# A nanobody interface on a Tim44-like domain

The surface covered by this nanobody, on a Tim44-like domain protein from Acetobacteraceae, consists of strands bearing aromatic and small nonpolar side chains, together with a helix and neighbouring loops.

Target sequence: MQVGQADFAAFERNLQAVNAAWSRGDAEALARLSTPEMLRYFTNDLQDLKARGWRNETRDVRLESGDLAEAWGENGQEFATVAMRFSLIDVTRDSSGAVVEGDPQARQTVTEIWTFTRQPGQDWLLSAIQQAA

Starting nanobody: QVQLVESGGGLVQAGGSLRLSCAASGFTFSIIFMRWYRQAPGKEREWVAAIIVGFGFEYYADSVKGRFTISRDNAKNTVYLQMNSLKPEDTAVYYCNVLAVTEYGLFYHYWGQGTQVTVSA

Folding the sequences together gives this model.
């Protein structure tokens, strides 16, 4: 299986859309971008934040580089694992709007491992986000 | 030093079961997923099953869905492949595989030595 420029463009669009949907707590948007099992992980995390009275704001996301580790699987179910290096503003606020974690004025750069999956003829869906370290 | 050691292979009659284990040790990098591959004589190595570390999501090749189950013991860094309803076409050397990543985003693949599974008619 070959991964080309169109696939990387789709991965970047997914990165942008997922962060935007996550930031506003939009489970319906997340459902269109991820596998059902990854969606449950997102919704559980959003519920945990809500229970604490917290929200995680991710904005100004910029993909700095995307490096394919592997395209794998089989003809019926394809996977692409990508090192996504991106920068963003990442801050967590409580119900009063006070910052409890992060800095709303400091851009940080992170590397995360994003795994995408698809069936033939379908769009790529986010299957997992894992930390590099 | 990272080591992957497979065990549990052997000879079994069609319709039987085997449970493979892969003990992982020496990991200092983040493990992304653990997988099973197999290779029959004269054929190319093929993917069988994968488990996404942390999340525990399981994926299977079509040829083994409903018959094989991958699982992981996080406390022991051991992955298992429970193989039920075995068929002669499942005869192969089974390999454990790990994809890991450094904090700098460099990827490493680790392979075990393999364990033979032979399914007789």
């Amino acid at each position: 299986m070959q991964v080309g420029q169109a696939d990387f463009a789709a991965f970047e669009r997914n990165l942008q859309a997922v962060n935007a949907a996550w930031s506003r707590g939009d489970a319906e948007a997340l459902a269109r971008l991820s596998t059902p099992e990854m969606l449950r992980y997102f919704t559980n995390d959003l519920q945990d934040l809500k229970a604490r009275g917290w929200r995680n704001e991710t904005r100004d996301v910029r993909l700095e580089s995307g490096d394919l580790a592997e395209a794998w699987g089989e003809n019926g179910q394809e996977f692409a694992t990508v090192a996504m290096r991106f920068s963003l503003i990442d801050v967590t606020r409580d119900s009063s709007g006070a910052v409890v974690e992060g800095d709303p004025q400091a851009r940080q750069t992170v590397t995360e491992i994003w795994t995408f999956t698809r069936q033939p003829g379908q769009d790529w869906l986010l299957s997992a986000i894992q930390q590099a370290a | 030093q990272v080591q992957l050691v497979e065990s549990g292979g052997g000879l079994v009659q069609a319709g039987g079961s085997l449970r493979l284990s892969c003990a992982a040790s020496g990991f200092t990098f983040s493990i992304i997923f653990m997988r099973w591959y197999r290779q029959a004589p004269g054929k190319e190595r093929e993917w069988v099953a994968a488990i996404i570390v942390g999340f525990g999501f399981e994926y299977y090749a079509d040829s083994v869905k409903g018959r094989f189950t991958i699982s992981r013991d996080n406390a022991k860094n051991t992955v298992y492949l429970q193989m039920n309803s075995l068929k002669p076409e499942d005869t192969a050397v089974y390999y454990c595989n790990v994809l890991a990543v450094t904090e700098y985003g460099l990827f490493y693949h680790y392979w075990g030595q393999g364990t033979q599974v032979t399914v007789s008619a």

Every structure and outcome here reflects a computational prediction, not a laboratory measurement. Numbering is sequential along each chain and follows no antibody scheme. All mutations are in the binder, and each variant is compared with the baseline, the best design so far, which changes only where stated.

## The helix and strands facing the three CDRs

The first variant has leucine in place of Phe55, a CDR2 residue resting against target Met38, Tyr41, Ala128 and Ile129. Under this variant, interaction with the target is predicted to be disfavoured. Leucine keeps only Tyr41 and Ala128, and binder Ile32, Ala50 and Phe57 also lose packing. A ring probably spans the gap between helix and strand better.

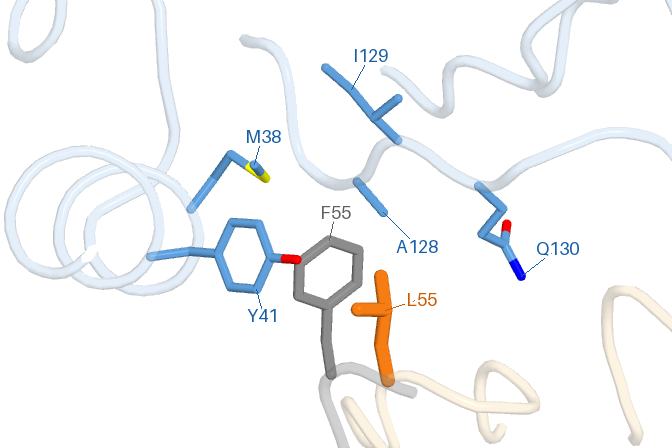
Leucine (orange) in place of Phe55 (gray), with target Met38, Tyr41, Ala128 and Ile129 in blue. Here and below, any dashes link polar atoms that lie close in one sampled model; the description keeps to bonds found in a majority of the models.

Aspartate in place of Tyr104 alters a CDR3 residue with no persistent target contact. Under this mutation, predicted binding is better, and the variant becomes the baseline. Aspartate makes no lasting contact either. Binder His109 gains packing against target Glu70, but the contacts offer no clear explanation.

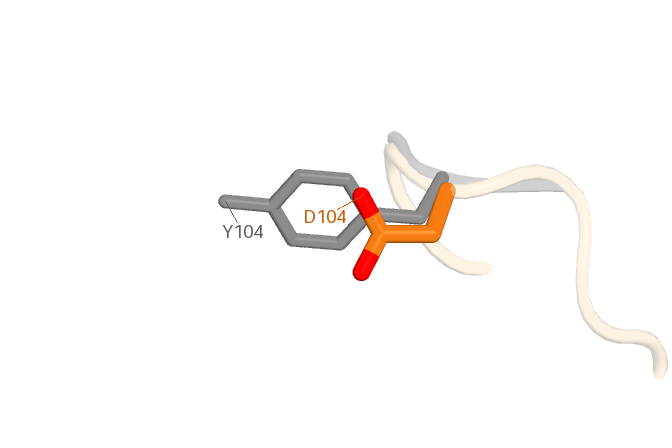
Aspartate in place of Tyr104, with no target residue near enough to draw.

Methionine in place of Phe57 comes with leucine in place of Tyr59. Phe57 lies against target Glu37 and Met38, while Tyr59 hydrogen-bonds to Glu37 and Ser127 and touches Phe79. With these mutations, binding is predicted to be severely compromised. No reliable bound arrangement emerges; the lost rings, the lost hydrogen bonds or both may be responsible.

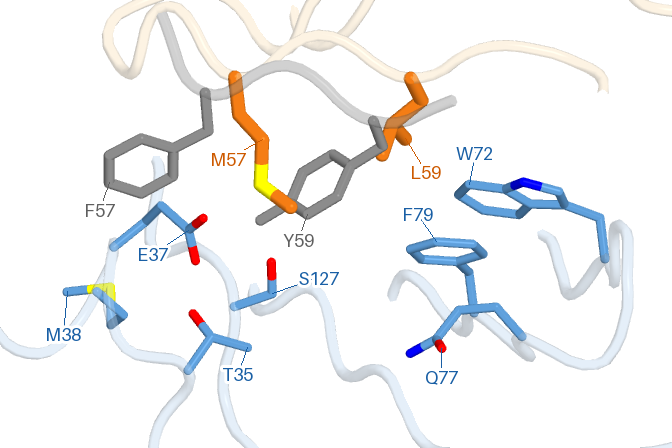
Methionine and leucine in place of Phe57 and Tyr59, near target Glu37, Met38, Phe79 and Ser127.

Tyrosine in place of Phe55 adds a hydroxyl to the ring contacting target Met38, Tyr41, Ala128 and Ile129. Here modelled binding improves, and the mutation is carried forward. Tyrosine preserves that packing and hydrogen-bonds to the Ile129 backbone, while its own backbone bonds to Tyr41. The gain plausibly comes from anchoring a ring that already fits.

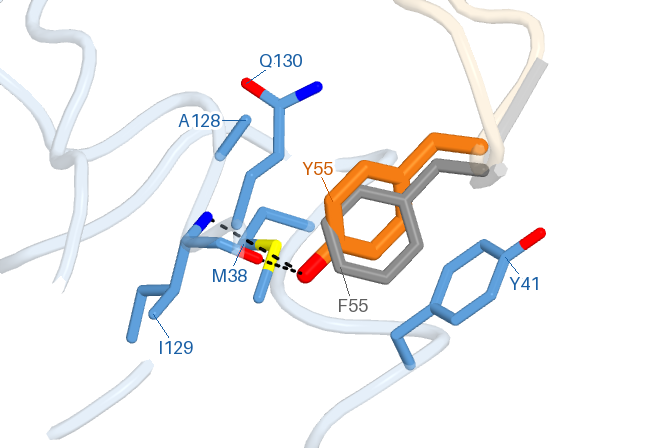
Tyrosine in place of Phe55, among target Met38, Tyr41, Ala128 and Ile129.

Aspartate in place of Ser30 accompanies glutamine in place of Phe107. Ser30, in CDR1, hydrogen-bonds to the backbone of target Ala132; Phe107, in CDR3, covers target Ala69, Ala83 and Ile113. This variant is expected to show far weaker binding than the baseline. Its placement becomes uncertain. A polar amide may suit that nonpolar patch poorly, although the aspartate could also contribute.

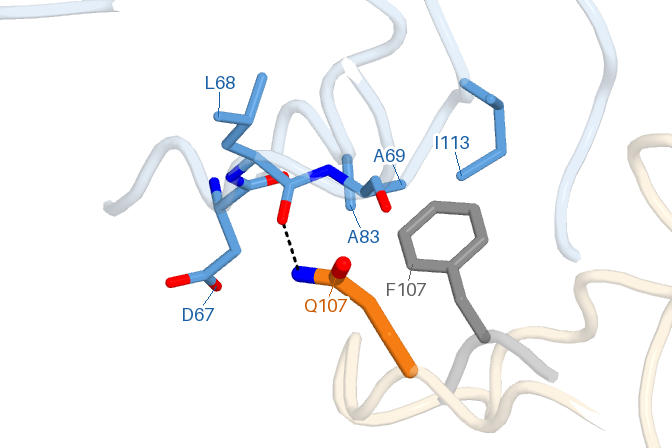
Glutamine in place of Phe107, beside target Ala69, Ala83 and Ile113.

Alanine in place of Ile32 shortens a CDR1 residue that contacts target Ile113 and Gln130 and bonds to the latter through its backbone. Interaction is predicted to be strongly disfavoured, with no well-defined complex. Since alanine could still form the backbone bond, the missing hydrophobic bulk is the likely cause.

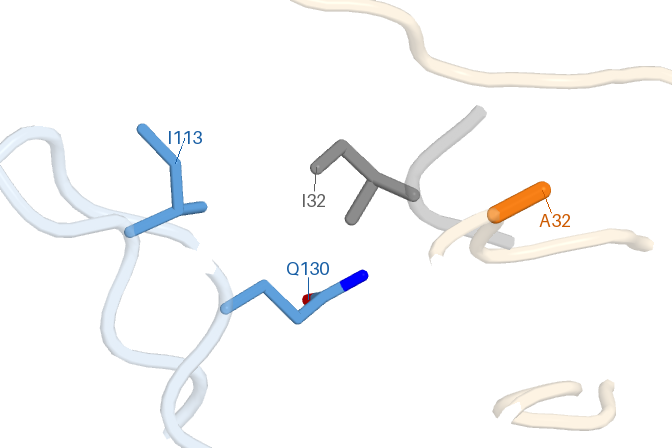
Alanine in place of Ile32, beside target Ile113 and Gln130.

The next variant has aspartate in place of both Gly54, which lacks a stable contact, and Thr102, which grazes target Ala132. Under these mutations, computed binding is better, and both enter the baseline. Asp54 packs against and hydrogen-bonds to target Gln130, Asp102 only brushes Ala132 and Ala133, and binder Tyr55 loses its backbone bond to Tyr41. The Gln130 bond may explain the gain, but neither mutation is tested alone.

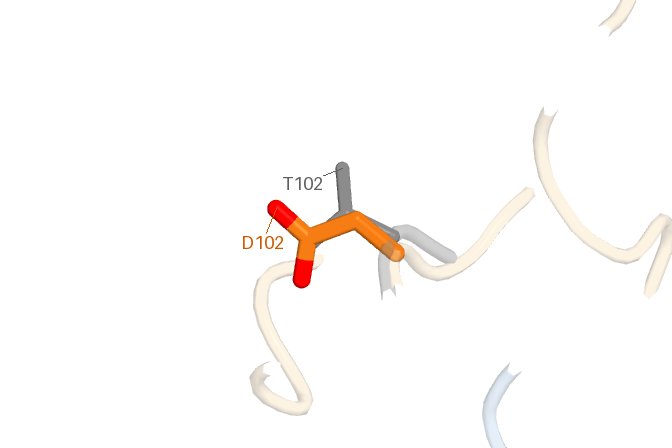
Aspartate in place of Thr102, with no target residue near enough to draw.

Glutamate in place of Leu99 is paired with tryptophan in place of Phe107. Leu99 skims target Ala69 and Thr81, while Phe107 sits on Ala69, Ala83 and Ile113. With both mutations, binding is expected to be badly compromised. The binder finds no dependable position, perhaps because a charge is buried, the larger ring is crowded, or both.

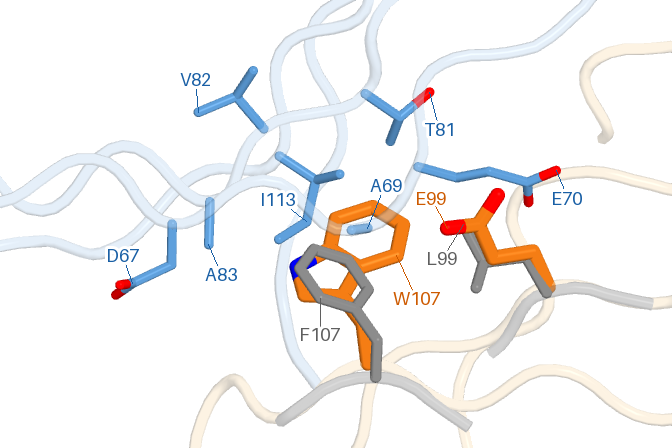
Glutamate and tryptophan in place of Leu99 and Phe107, overlaid on the earlier pose near target Ala69, Thr81 and Ile113.

## The helix at target Glu37

Serine in place of Phe57 removes a CDR2 ring that now touches target Glu37, Met38 and Tyr41. Predicted binding suffers greatly. Serine reaches only Glu37, and binder Tyr59 loses its hydrogen bonds to Glu37 and Ser127. The ring appears both to cover the helix and to support its neighbour.

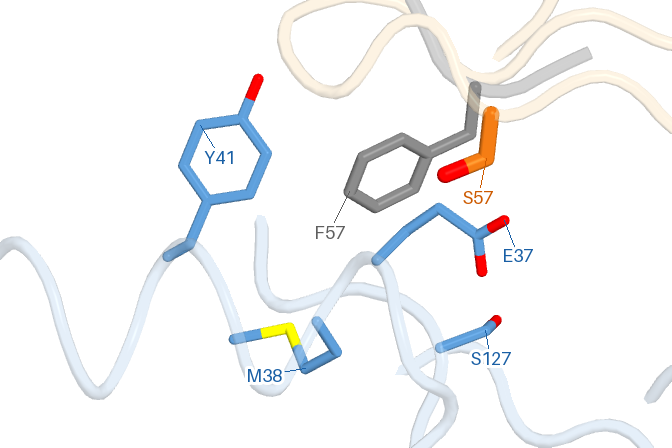
Serine in place of Phe57, near target Glu37, Met38, Tyr41 and Ser127.

Tyrosine in place of Phe57 presents a hydroxylated ring to the same helix residues. This variant is predicted to bind more weakly than the baseline. The packing persists and a hydrogen bond forms to the backbone of target Glu37, so the contacts do not explain the decline. Stripping water from the hydroxyl may cost more than the bond returns.

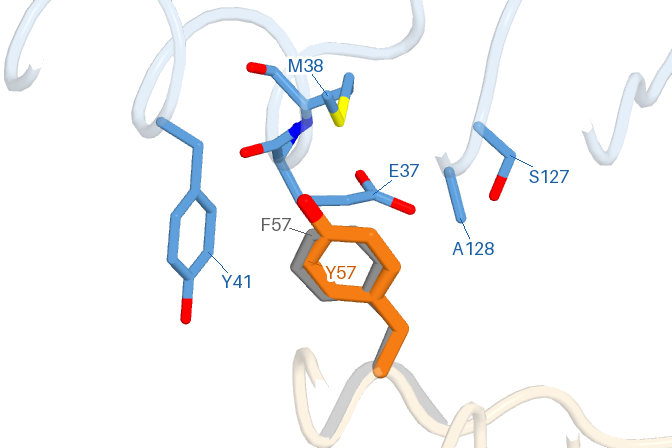
Tyrosine in place of Phe57, against target Glu37, Met38 and Tyr41.

## The strand face and its margins

Serine in place of Phe33 comes with asparagine in place of Leu99. Phe33, in CDR1, rests on target Trp72 and Thr81, while Leu99 lightly touches Ala69 and Thr81. Under this variant, interaction is expected to be heavily disfavoured. No convincing complex forms. Losing the ring against Trp72 is a plausible cause, though the asparagine's share is unknown.

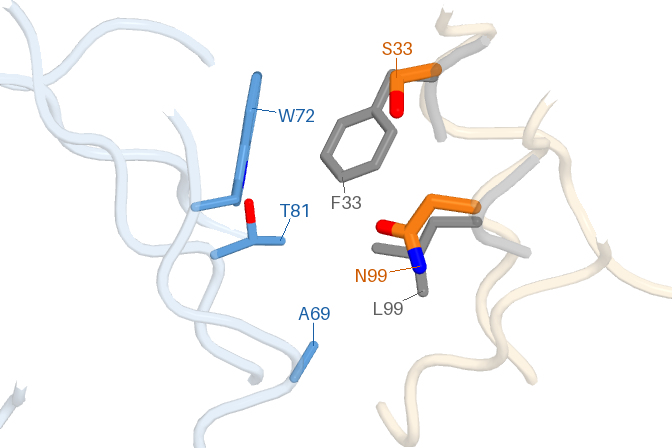
Serine and asparagine in place of Phe33 and Leu99, overlaid on the earlier pose near target Ala69, Trp72 and Thr81.

Phenylalanine in place of Val101 enlarges a CDR3 residue contacting target Ile113 and Ala132. Under this mutation, modelled binding is worse. The ring keeps the same partners, and binder Ile52 gains contact with target Ala128. No lost contact accounts for the result; the site may simply accommodate a compact side chain better.

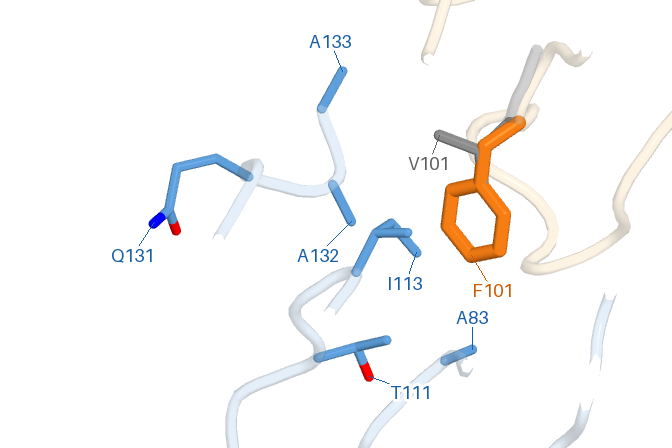
Phenylalanine in place of Val101, near target Ile113 and Ala132.

Leucine in place of Ala50 extends a CDR2 side chain lying against target Trp72. With this mutation, binding is predicted to be about the same, and the baseline keeps alanine. Leucine also reaches target Phe79, while contact with target Thr81 shifts from binder Phe33 to Leu99 and Phe107. The added bulk seems to redistribute packing without net benefit.

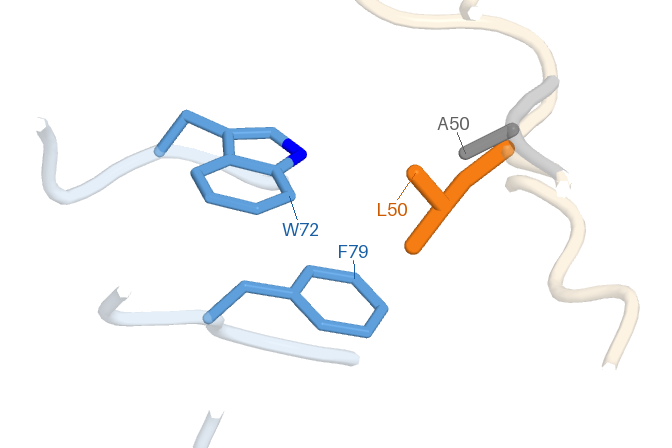
Leucine in place of Ala50, beside target Trp72 and Phe79.

Glycine in place of Tyr55 removes the side chain that meets target Met38, Tyr41, Ala128 and Ile129. Computed binding suffers severely. Glycine offers only a backbone bond to Tyr41, and hydrogen bonds from binder Asp54 to target Gln130 and binder Tyr59 to target Glu37 disappear. The ring probably steadies CDR2 as well as filling space.

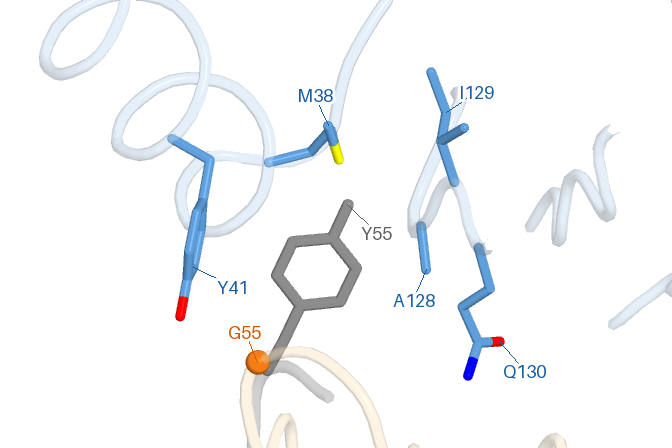
Glycine in place of Tyr55, near target Met38, Tyr41, Ile129 and Gln130.

## Around target Ile113 and the C-terminal tail

Tyrosine in place of Phe107 adds a hydroxyl to the ring over target Ala69, Ala83 and Ile113. This variant is expected to show much weaker binding than the baseline. It cannot be placed with confidence, which suggests that this nonpolar patch lacks the room or a hydrogen-bonding partner for the hydroxyl.

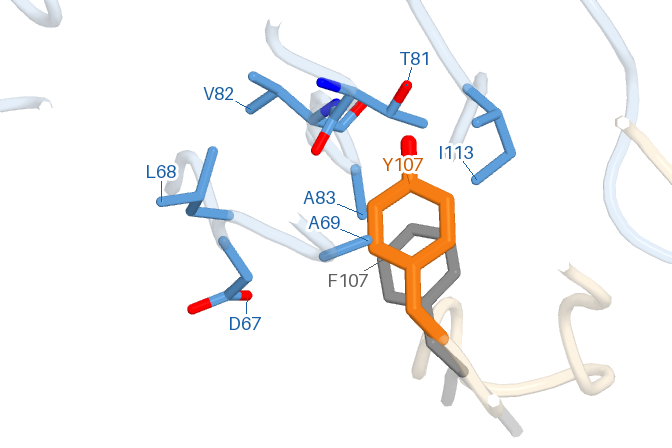
Tyrosine in place of Phe107, overlaid on the earlier pose near target Ala69, Ala83 and Ile113.

Valine in place of Phe107 offers the same patch a smaller hydrophobic group. Interaction is predicted to be disfavoured. Valine reaches only target Ala69, although binder Tyr55 regains its backbone bond to target Tyr41. The loss is milder than with tyrosine, consistent with suitable chemistry but insufficient reach.

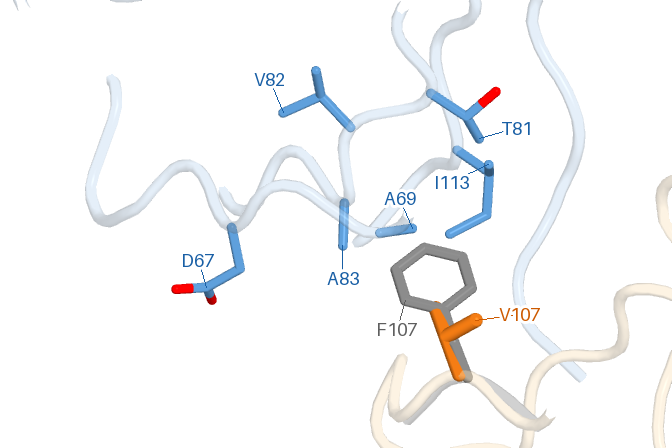
Valine in place of Phe107, near target Ala69, Ala83 and Ile113.

Proline in place of Glu103 changes a CDR3 residue touching the target's terminal Ala133. Under this mutation, predicted binding is essentially unaffected, and the baseline stands. Proline keeps that contact, and binder Tyr55 again recovers its backbone bond to target Tyr41. The charge at this position appears dispensable.

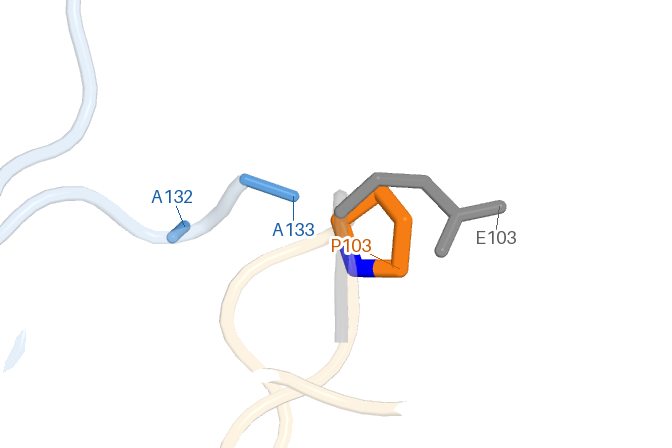
Proline in place of Glu103, beside target Ala132 and Ala133.

Glutamate in place of Ile32 is combined with asparagine in place of His109. Ile32 contacts target Ile113 and Gln130, while His109, in CDR3, leans on and hydrogen-bonds to target Glu70. With these mutations, binding is expected to be greatly compromised. No clear binding mode remains. A need for hydrophobic bulk at position 32 would match the alanine result, but losing histidine may also matter.

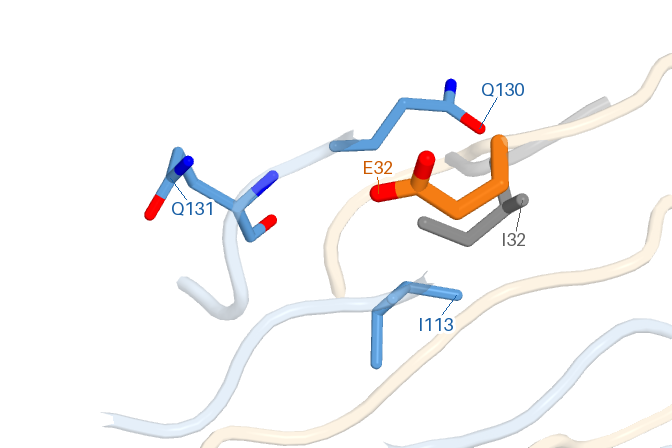
Glutamate in place of Ile32, overlaid on the earlier pose near target Ile113, Gln130 and Gln131.

## The interface as a whole

The best design carries tyrosine in place of Phe55 and aspartate in place of Gly54, Thr102 and Tyr104. It is predicted to bind far better than the starting nanobody, through a confidently modelled interface.

Final sequence: QVQLVESGGGLVQAGGSLRLSCAASGFTFSIIFMRWYRQAPGKEREWVAAIIVDYGFEYYADSVKGRFTISRDNAKNTVYLQMNSLKPEDTAVYYCNVLAVDEDGLFYHYWGQGTQVTVSA

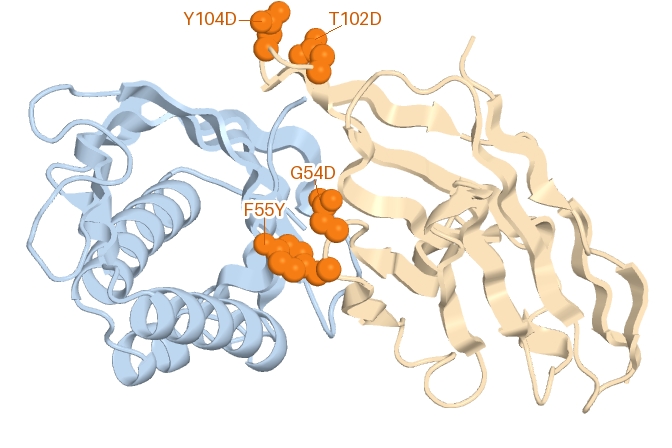
The final complex, with the target pale blue, the binder pale orange and side chains that differ from the start as orange spheres.

The predictions favour closely fitted nonpolar packing: binder Ile32, Phe107 and a compact Val101 around target Ile113, and binder Phe57 on the helix. Position 55 prefers an aromatic ring, with tyrosine the best tried. Binder Phe33 and Trp47 cover target Trp72, binder Arg35 and His109 pair with target Glu70, and binder Tyr59 bonds to target Glu37 and Ser127, although none of these is tested alone. Aspartates are accepted at peripheral positions 54, 102 and 104.

The predictions argue against shrinking residues 32, 55, 57 or 107, or placing a ring at 101. They also favour judging each hydroxyl by its surroundings: tyrosine is preferred at 55, where it bonds to the backbone of target Ile129, but is best avoided at 57 and 107.